Reading the interface between a minibinder and a MoaD/ThiS family protein

The target, a bacterial MoaD/ThiS family protein: MQTLIKLKLFATLEKFSPEISDPYPVRSGATAGELIDQLNIPREQVKLIFINGVRSIFSSPLQEGDRVGLFPPVGGG

The starting design, an 89-residue minibinder: SKLRERFDDALADALASIAIKSGGNPRIVSKAGRLLDKLMDGKSSPKRIARDFLREFTPSDLSLIPPATVATAKRVVARVLADPDLPDD

In silico complex, binder last:
């Protein structure tokens, strides 16, 4: 069984984007960390996780229709 | 379009930088998250979100963030507002 989310990868993470990000299927009961693993993104490259505009953590569960944004460490500036 | 997407990415990076460099301040992270969600929703123009940035992040908020990070974010916001080819609500 799968849960469908809206996924957006920002800045340097865009190179990990799937062909179709909306909808993007994850295993029912998947966490944000498991999503990141499924995308083949090293977890240390993800600095911020937002789910529906709320700062979240790797253990945060994903629900049907969630808007998930993944952000890298922002560089020198 | 590609132009819209490029500025959405720049705005998102600026908002993420503000949230990260605030030291995780809950009010600042919440404001950044709300604007990032509007970018993902796609219903607000880039210029609308840039104006929301200027309106919602007070000088008190920005004093908690390294000046270089604030300056970079303001440059992105100014570029969005000044670009005649970007839509406005």
């Amino acid at each position: 069984m799968q849960t469908l989310i809206k996924l957006k990868l920002f800045a340097t993470l865009e190179k990990f984007s799937p062909e179709i990000s909306d909808p993007y299927p994850v295993r029912s009961g998947a966490t944000a960390g498991e999503l990141i693993d499924q995308l083949n993104i090293p977890r240390e490259q993800v600095k911020l996780i937002f789910i529906n505009g709320v700062r979240s953590i790797f253990s945060s569960p994903l629900q049907e229709g969630d808007r998930v944004g993944l952000f890298p460490p922002v560089g020198g500036g | 379009s590609k132009l819209r997407e490029r500025f959405d990415d720049a705005l998102a990076d600026a908002l993420a930088s503000i949230a990260i460099k605030s030291g995780g301040n809950p009010r600042i992270v919440s404001k950044a998250g709300r604007l990032l969600d509007k970018l993902m929703d796609g219903k607000s123009s880039p210029k609308r979100i840039a104006r929301d940035f200027l309106r919602e992040f007070t000088p008190s908020d920005l004093s908690l963030i390294p000046p270089a990070t604030v300056a970079t974010a303001k440059r992105v916001v100014a570029r969005v507002l000044a670009d005649p080819d970007l839509p406005d609500d």

The site lies mostly on the target's strands, where Phe10, Leu48, Phe50 and Phe71 form a greasy patch that extends to Val74 in a loop. Around it the target carries positive charges, including Lys6, Lys8, Lys47, Arg55 and Arg67. The binder lays its first two helices across this surface. Nothing here has been measured in a lab: the structures and all effects on binding are a model's predictions. Each mutant is made from the running best, initially the starting design, and compared with it. Mutations are always in the binder.

Ala19→Leu in helix 1, together with Met40→Arg in helix 2, is predicted to be severely damaging. Binder Ala19 only grazes target Leu48, whereas Met40 rests against target Lys8, Arg67, Val68 and Gly69 and makes a backbone hydrogen bond to target Lys6. The mutant cannot be placed reliably. An arginine may be repelled by those positive neighbours, though the larger leucine could also be responsible.

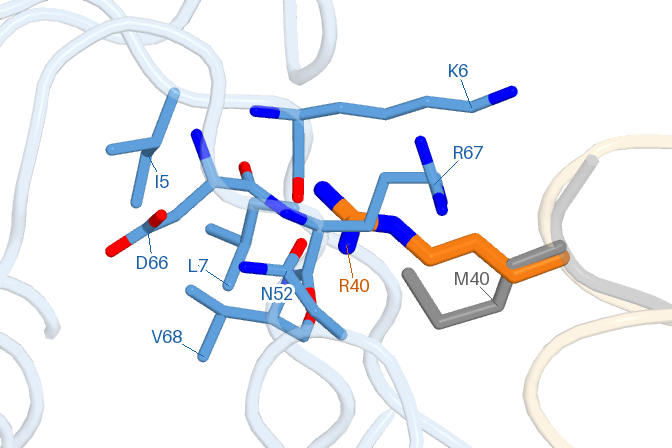
Met40→Arg laid onto the earlier design's pose, with the old side chain gray, the new one orange, and target residues including Lys6 and Arg67 blue. Only one of the repeated predictions is pictured each time, with dashes for its possible hydrogen bonds; the text counts only contacts that most of the models share.

Met40→Trp alone is predicted to be neutral. The indole keeps contact with target Lys8, Arg67 and Gly69 and reaches Phe10, but gives up target Val68 and the hydrogen bond to Lys6. There seems to be room for a large ring, with gains and losses roughly cancelling. Methionine stays.

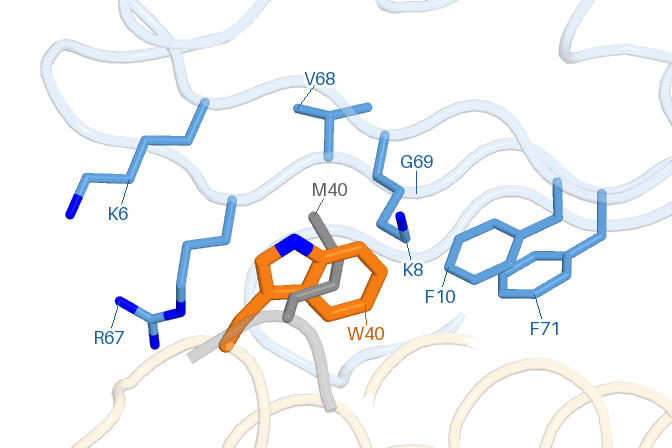
Met40→Trp among target Lys8, Phe10, Arg67 and Gly69.

With Asp13→Phe in helix 1 and Asp41→Ala in helix 2, the modelled interaction gets much stronger. Both aspartates hardly engage the target. Now the phenylalanine lies against target Ala11, Pro72 and Val74, and the alanine meets target Arg67. Replacing a water-loving carboxylate beside a greasy surface plausibly helps, though the credit cannot be divided between the two mutations. Both enter the running best.

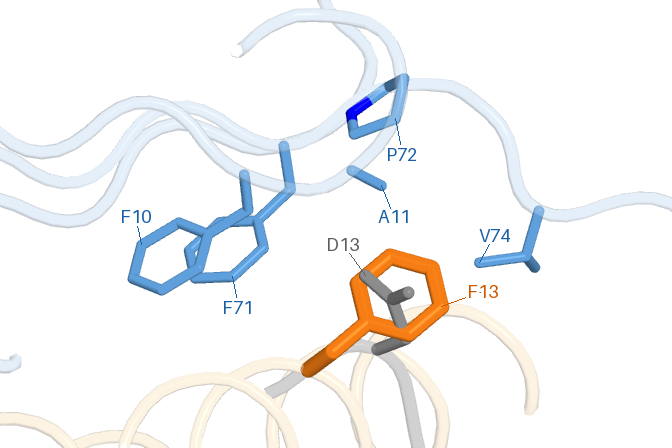
Asp13→Phe beside target Ala11, Pro72 and Val74.

Ser17→Gly, one turn along helix 1, is expected to reduce affinity sharply. Either residue just brushes target Val74, so the contacts do not explain it. Glycine's flexibility may destabilize the helix that presents the neighbouring side chains.

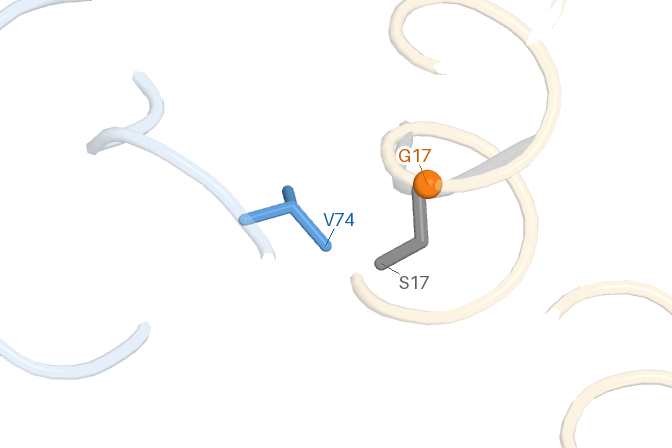
Ser17→Gly next to target Val74.

Combining Ala16→Phe and Lys21→Leu in helix 1 with Gly33→Leu and Met40→Tyr in helix 2 is predicted to be highly deleterious. In the running best, Ala16 sits on target Phe71, Lys21 leans on target Val74, and Gly33 skims target Phe50 and Gly53. No dependable bound arrangement emerges for the mutant. Crowding where alanine and glycine face the target is a reasonable guess, but no single mutation can be blamed.

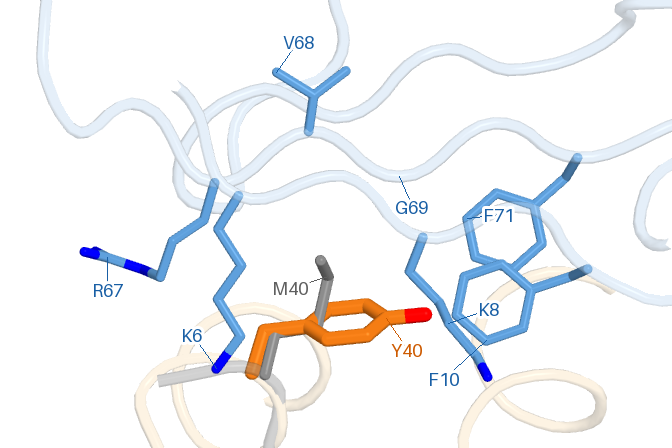
Met40→Tyr laid onto the earlier design's pose, near target Lys8, Phe10 and Arg67.

Phe13→Arg and Ile20→Arg, both in helix 1, make the modelled interaction far weaker. Binder Ile20 normally covers target Lys47, Leu48 and Val74, continuing the nonpolar surface that Phe13 supplies. With two arginines the binder's position becomes uncertain, probably because charges are costly to bury here, especially near target Lys47.

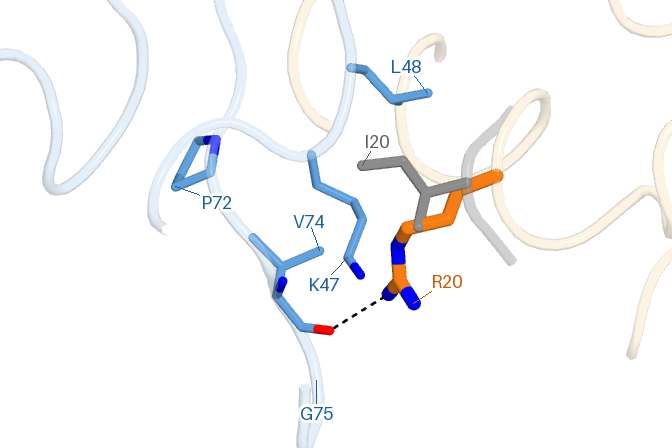
Ile20→Arg with target Lys47, Leu48 and Val74.

Met40→Asp is predicted to be very damaging. An acid might seem a natural partner for target Lys6, Lys8 and Arg67, yet the model finds no convincing complex. Methionine's long, uncharged side chain lies along target Arg67, Val68 and Gly69. Aspartate is presumably too short and too polar to replace that packing.

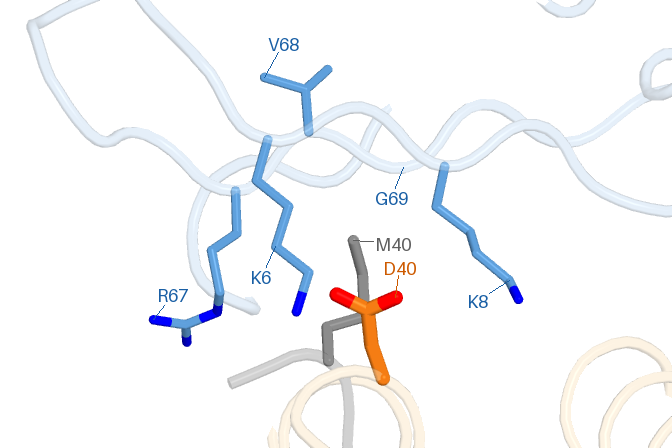
Met40→Asp near target Lys6, Lys8 and Arg67.

Leu36→Ile, in helix 2, is expected to enhance affinity greatly. Both isomers press against target Phe50 and Phe71, so the contact partners offer no explanation. Isoleucine branches closer to the backbone, which may fit those rings more snugly. This mutant becomes the running best.

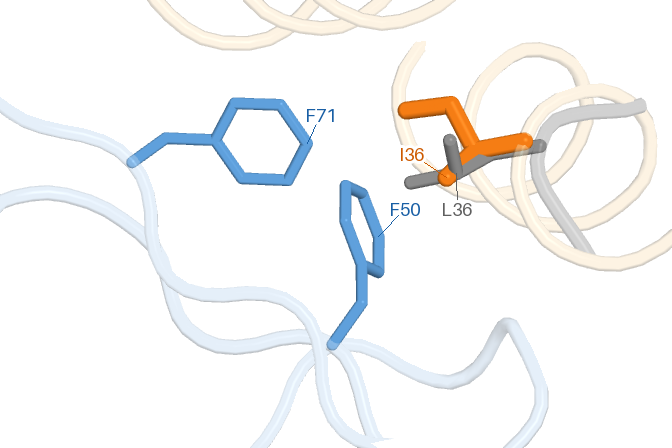
Leu36→Ile against target Phe50 and Phe71.

Phe13→Thr and Ser17→Ala in helix 1, with Ile36→Val and Leu39→Ile in helix 2, are together predicted to be beneficial. Binder Ala17 now settles on target Val74, and Thr13 retains that same partner while losing target Ala11 and Pro72. Val36 still meets target Phe50 and Phe71, and binder position 39 has no lasting contact either way.

Elsewhere, binder Ala12 gains target Phe71, binder Val29 leaves target Phe50, and binder Lys21 loses target Val74 and a hydrogen bond to the backbone of target Gly75. Alanine's liking for helices and valine's isoleucine-like branching may contribute, but neither is tested alone. All four mutations are carried forward.

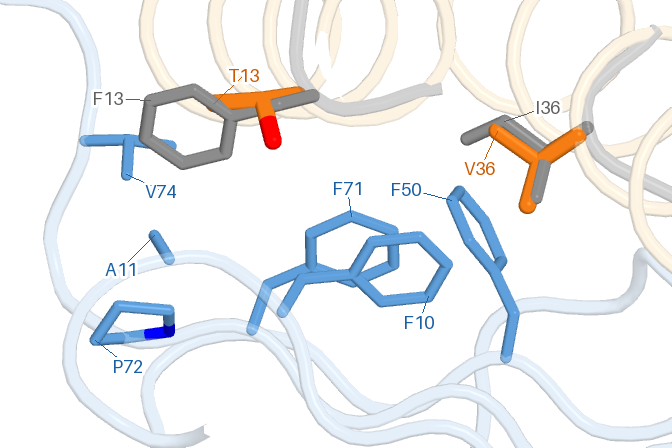
Phe13→Thr and Ile36→Val with target Phe50, Phe71 and Val74.

Ala41→Val is predicted to be tolerated, with no clear gain. Both side chains touch target Arg67, so the extra methyl groups find no new partner. On helix 1, binder Glu5 and Asp9 lose their salt bridges to target Lys8, while Asp9 escapes the like charge of target Glu14 and hydrogen bonds to the backbone of target Ala11. These shifts may offset one another. The running best keeps alanine.

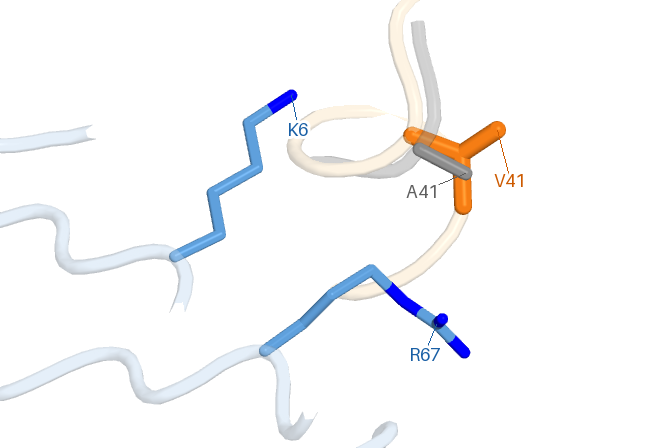
Ala41→Val beside target Lys6 and Arg67.

With Ala32→Leu in helix 2, the modelled interaction gets much weaker. Alanine scarcely reaches target Phe50, whereas leucine sits against it. Binder Val29 also picks up that ring, but binder Ala41 loses target Arg67. The larger side chain may act as a wedge that tilts the helix, a reminder that added contact need not mean a better fit.

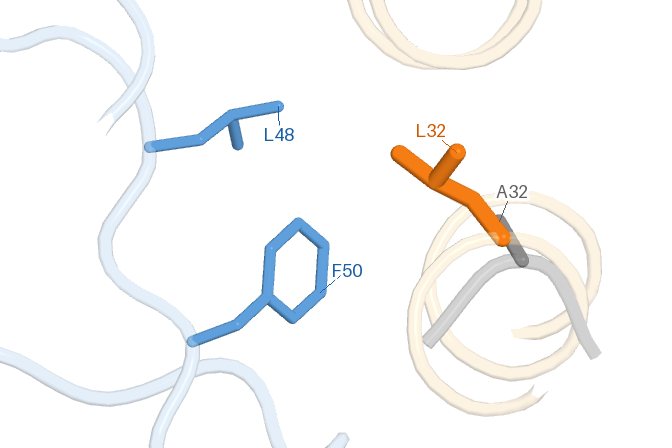
Ala32→Leu facing target Leu48 and Phe50.

Thr13→Tyr, paired with Thr72→Ser in helix 5, is expected to leave affinity about the same. Tyrosine keeps target Val74 and adds target Ala11, and binder Lys21 regains Val74 too. Binder position 72 has no consistent partner before or after. A ring at position 13 therefore appears optional, and neither mutation is kept.

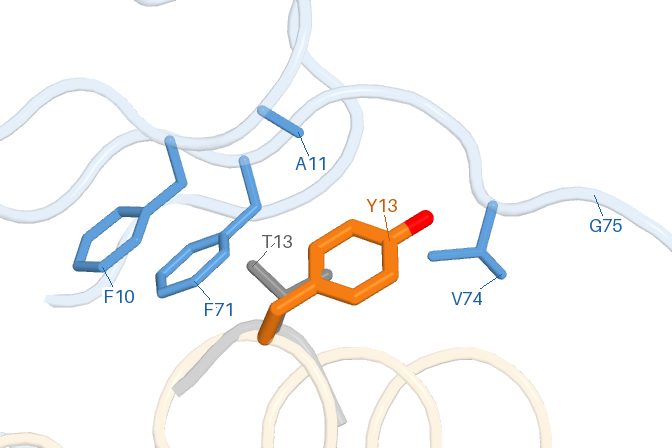
Thr13→Tyr near target Phe10, Ala11 and Val74.

Val29→Phe, Met40→Tyr and Ala41→Asp in helix 2, plus Thr69→Leu in helix 5, are predicted to be strongly deleterious. Beforehand, Val29 rests on target Arg55, Met40 and Ala41 share target Arg67, and Thr69 only skirts target Gly75. The mutant's placement is too uncertain to read new contacts. Restoring aspartate at 41 undoes part of an earlier favorable pair, but the cause is unresolved. Since tryptophan is tolerated at 40, tyrosine's size alone is an unlikely explanation.

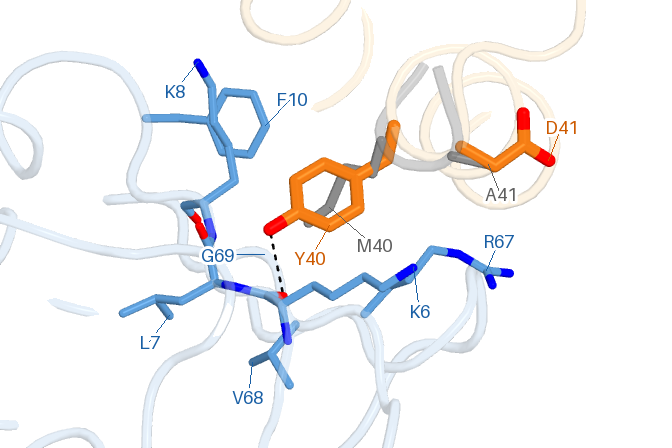
Met40→Tyr and Ala41→Asp with target Lys6, Lys8 and Arg67.

Ala16→Met, together with Ala68→Tyr in helix 5, is expected to reduce affinity substantially. Methionine reaches beyond alanine's partner, target Phe71, to target Phe50, while binder Ala17 comes off target Val74. This suggests that the longer side chain props helix 1 away from the surface. Binder position 68 makes no stable target contact in either form, although an effect on the binder's own fold is possible.

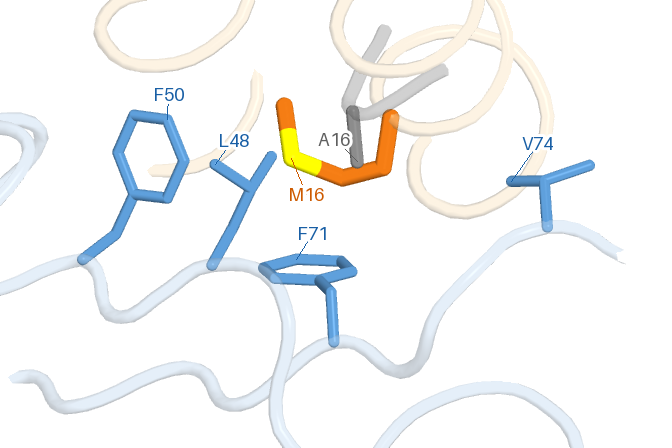
Ala16→Met among target Leu48, Phe50, Phe71 and Val74.

Putting Ala16→Phe and Ala32→Leu together makes the modelled interaction far weaker. The new ring spreads from target Phe71 to Leu48, Pro72 and Val74, and the leucine meets target Phe50. Helix 2 gains other contacts, but in helix 1, Glu5 loses its salt bridge to target Lys8, Ala12 leaves target Phe71, and Ala17 leaves target Val74. Bulk again seems to disturb how the helices sit. Ala32→Leu is already predicted to be very damaging alone, so the phenylalanine's share is unknown.

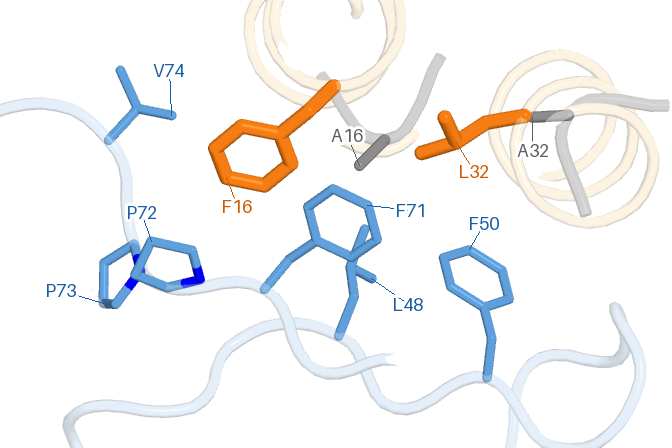
Ala16→Phe and Ala32→Leu with target Leu48, Phe50, Phe71 and Val74.

Asp9→Asn in helix 1 and Leu86→Asp in a loop are predicted to be neutral as a pair. Asparagine trades the salt bridge with target Lys8 for a hydrogen bond and removes a negative charge near target Glu14, so lost attraction may balance relieved repulsion. Binder position 86 has no regular contact with the target, and the running best is unchanged.

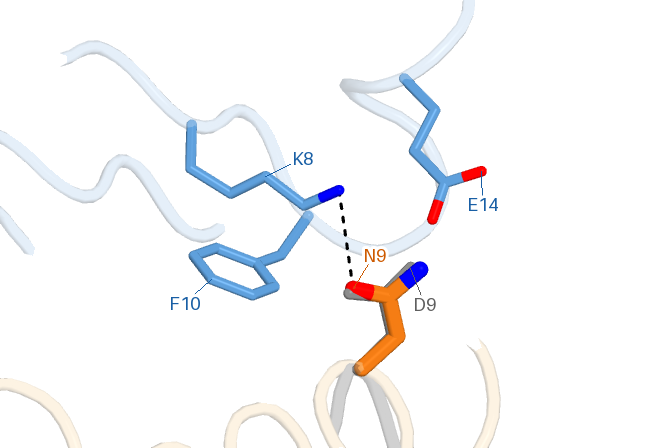
Asp9→Asn near target Lys8, Phe10 and Glu14.

Arg34→Lys in helix 2 is predicted to be tolerated, without benefit. Both residues are positive and make only glancing contact with target Gly53, so there is probably little for the swap to alter. Arginine stays.

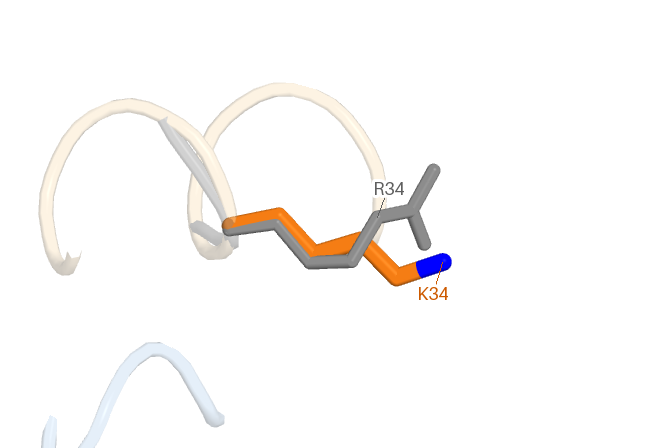
Arg34→Lys, with no target residue close enough to be drawn.

The best design overall differs from the start by Asp13→Thr, Ser17→Ala, Leu36→Val, Leu39→Ile and Asp41→Ala. Its interface is confidently predicted, and its modelled interaction is much stronger than that of the starting design.

Its sequence: SKLRERFDDALATALAAIAIKSGGNPRIVSKAGRLVDKIMAGKSSPKRIARDFLREFTPSDLSLIPPATVATAKRVVARVLADPDLPDD

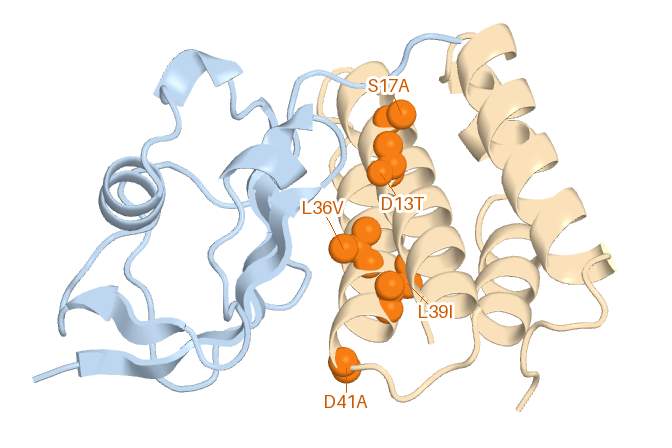
The whole final complex, with the target pale blue, the binder pale orange, and side chains that differ from the start as orange spheres.

For this target, the predictions favor two helices lying close to the greasy patch, with compact side chains at the centre. Binder Ala12 and Ala16 cover target Phe10 and Phe71 between them, Ala17 meets target Val74, and Ile20 covers target Lys47 and Leu48. Against target Phe50 and Phe71, binder position 36 does best with a side chain branched near the backbone: isoleucine, or valine in the company of other mutations. Position 13 accepts threonine or an aromatic ring, position 40 methionine or tryptophan, and position 41 alanine or valine. At the rim, binder Glu5 and Asp9 pair with target Lys8, and binder Asp37 with target Arg67, although the charge at 9 appears dispensable.

On the binder, the predictions argue most directly against glycine at 17, leucine at 32 and aspartate at 40. Combined mutants also cast doubt on bulk at 16 and arginine at 13, 20 or 40. What they favor is a close, uncharged fit over the target's aromatic rings, with charges left at the edges.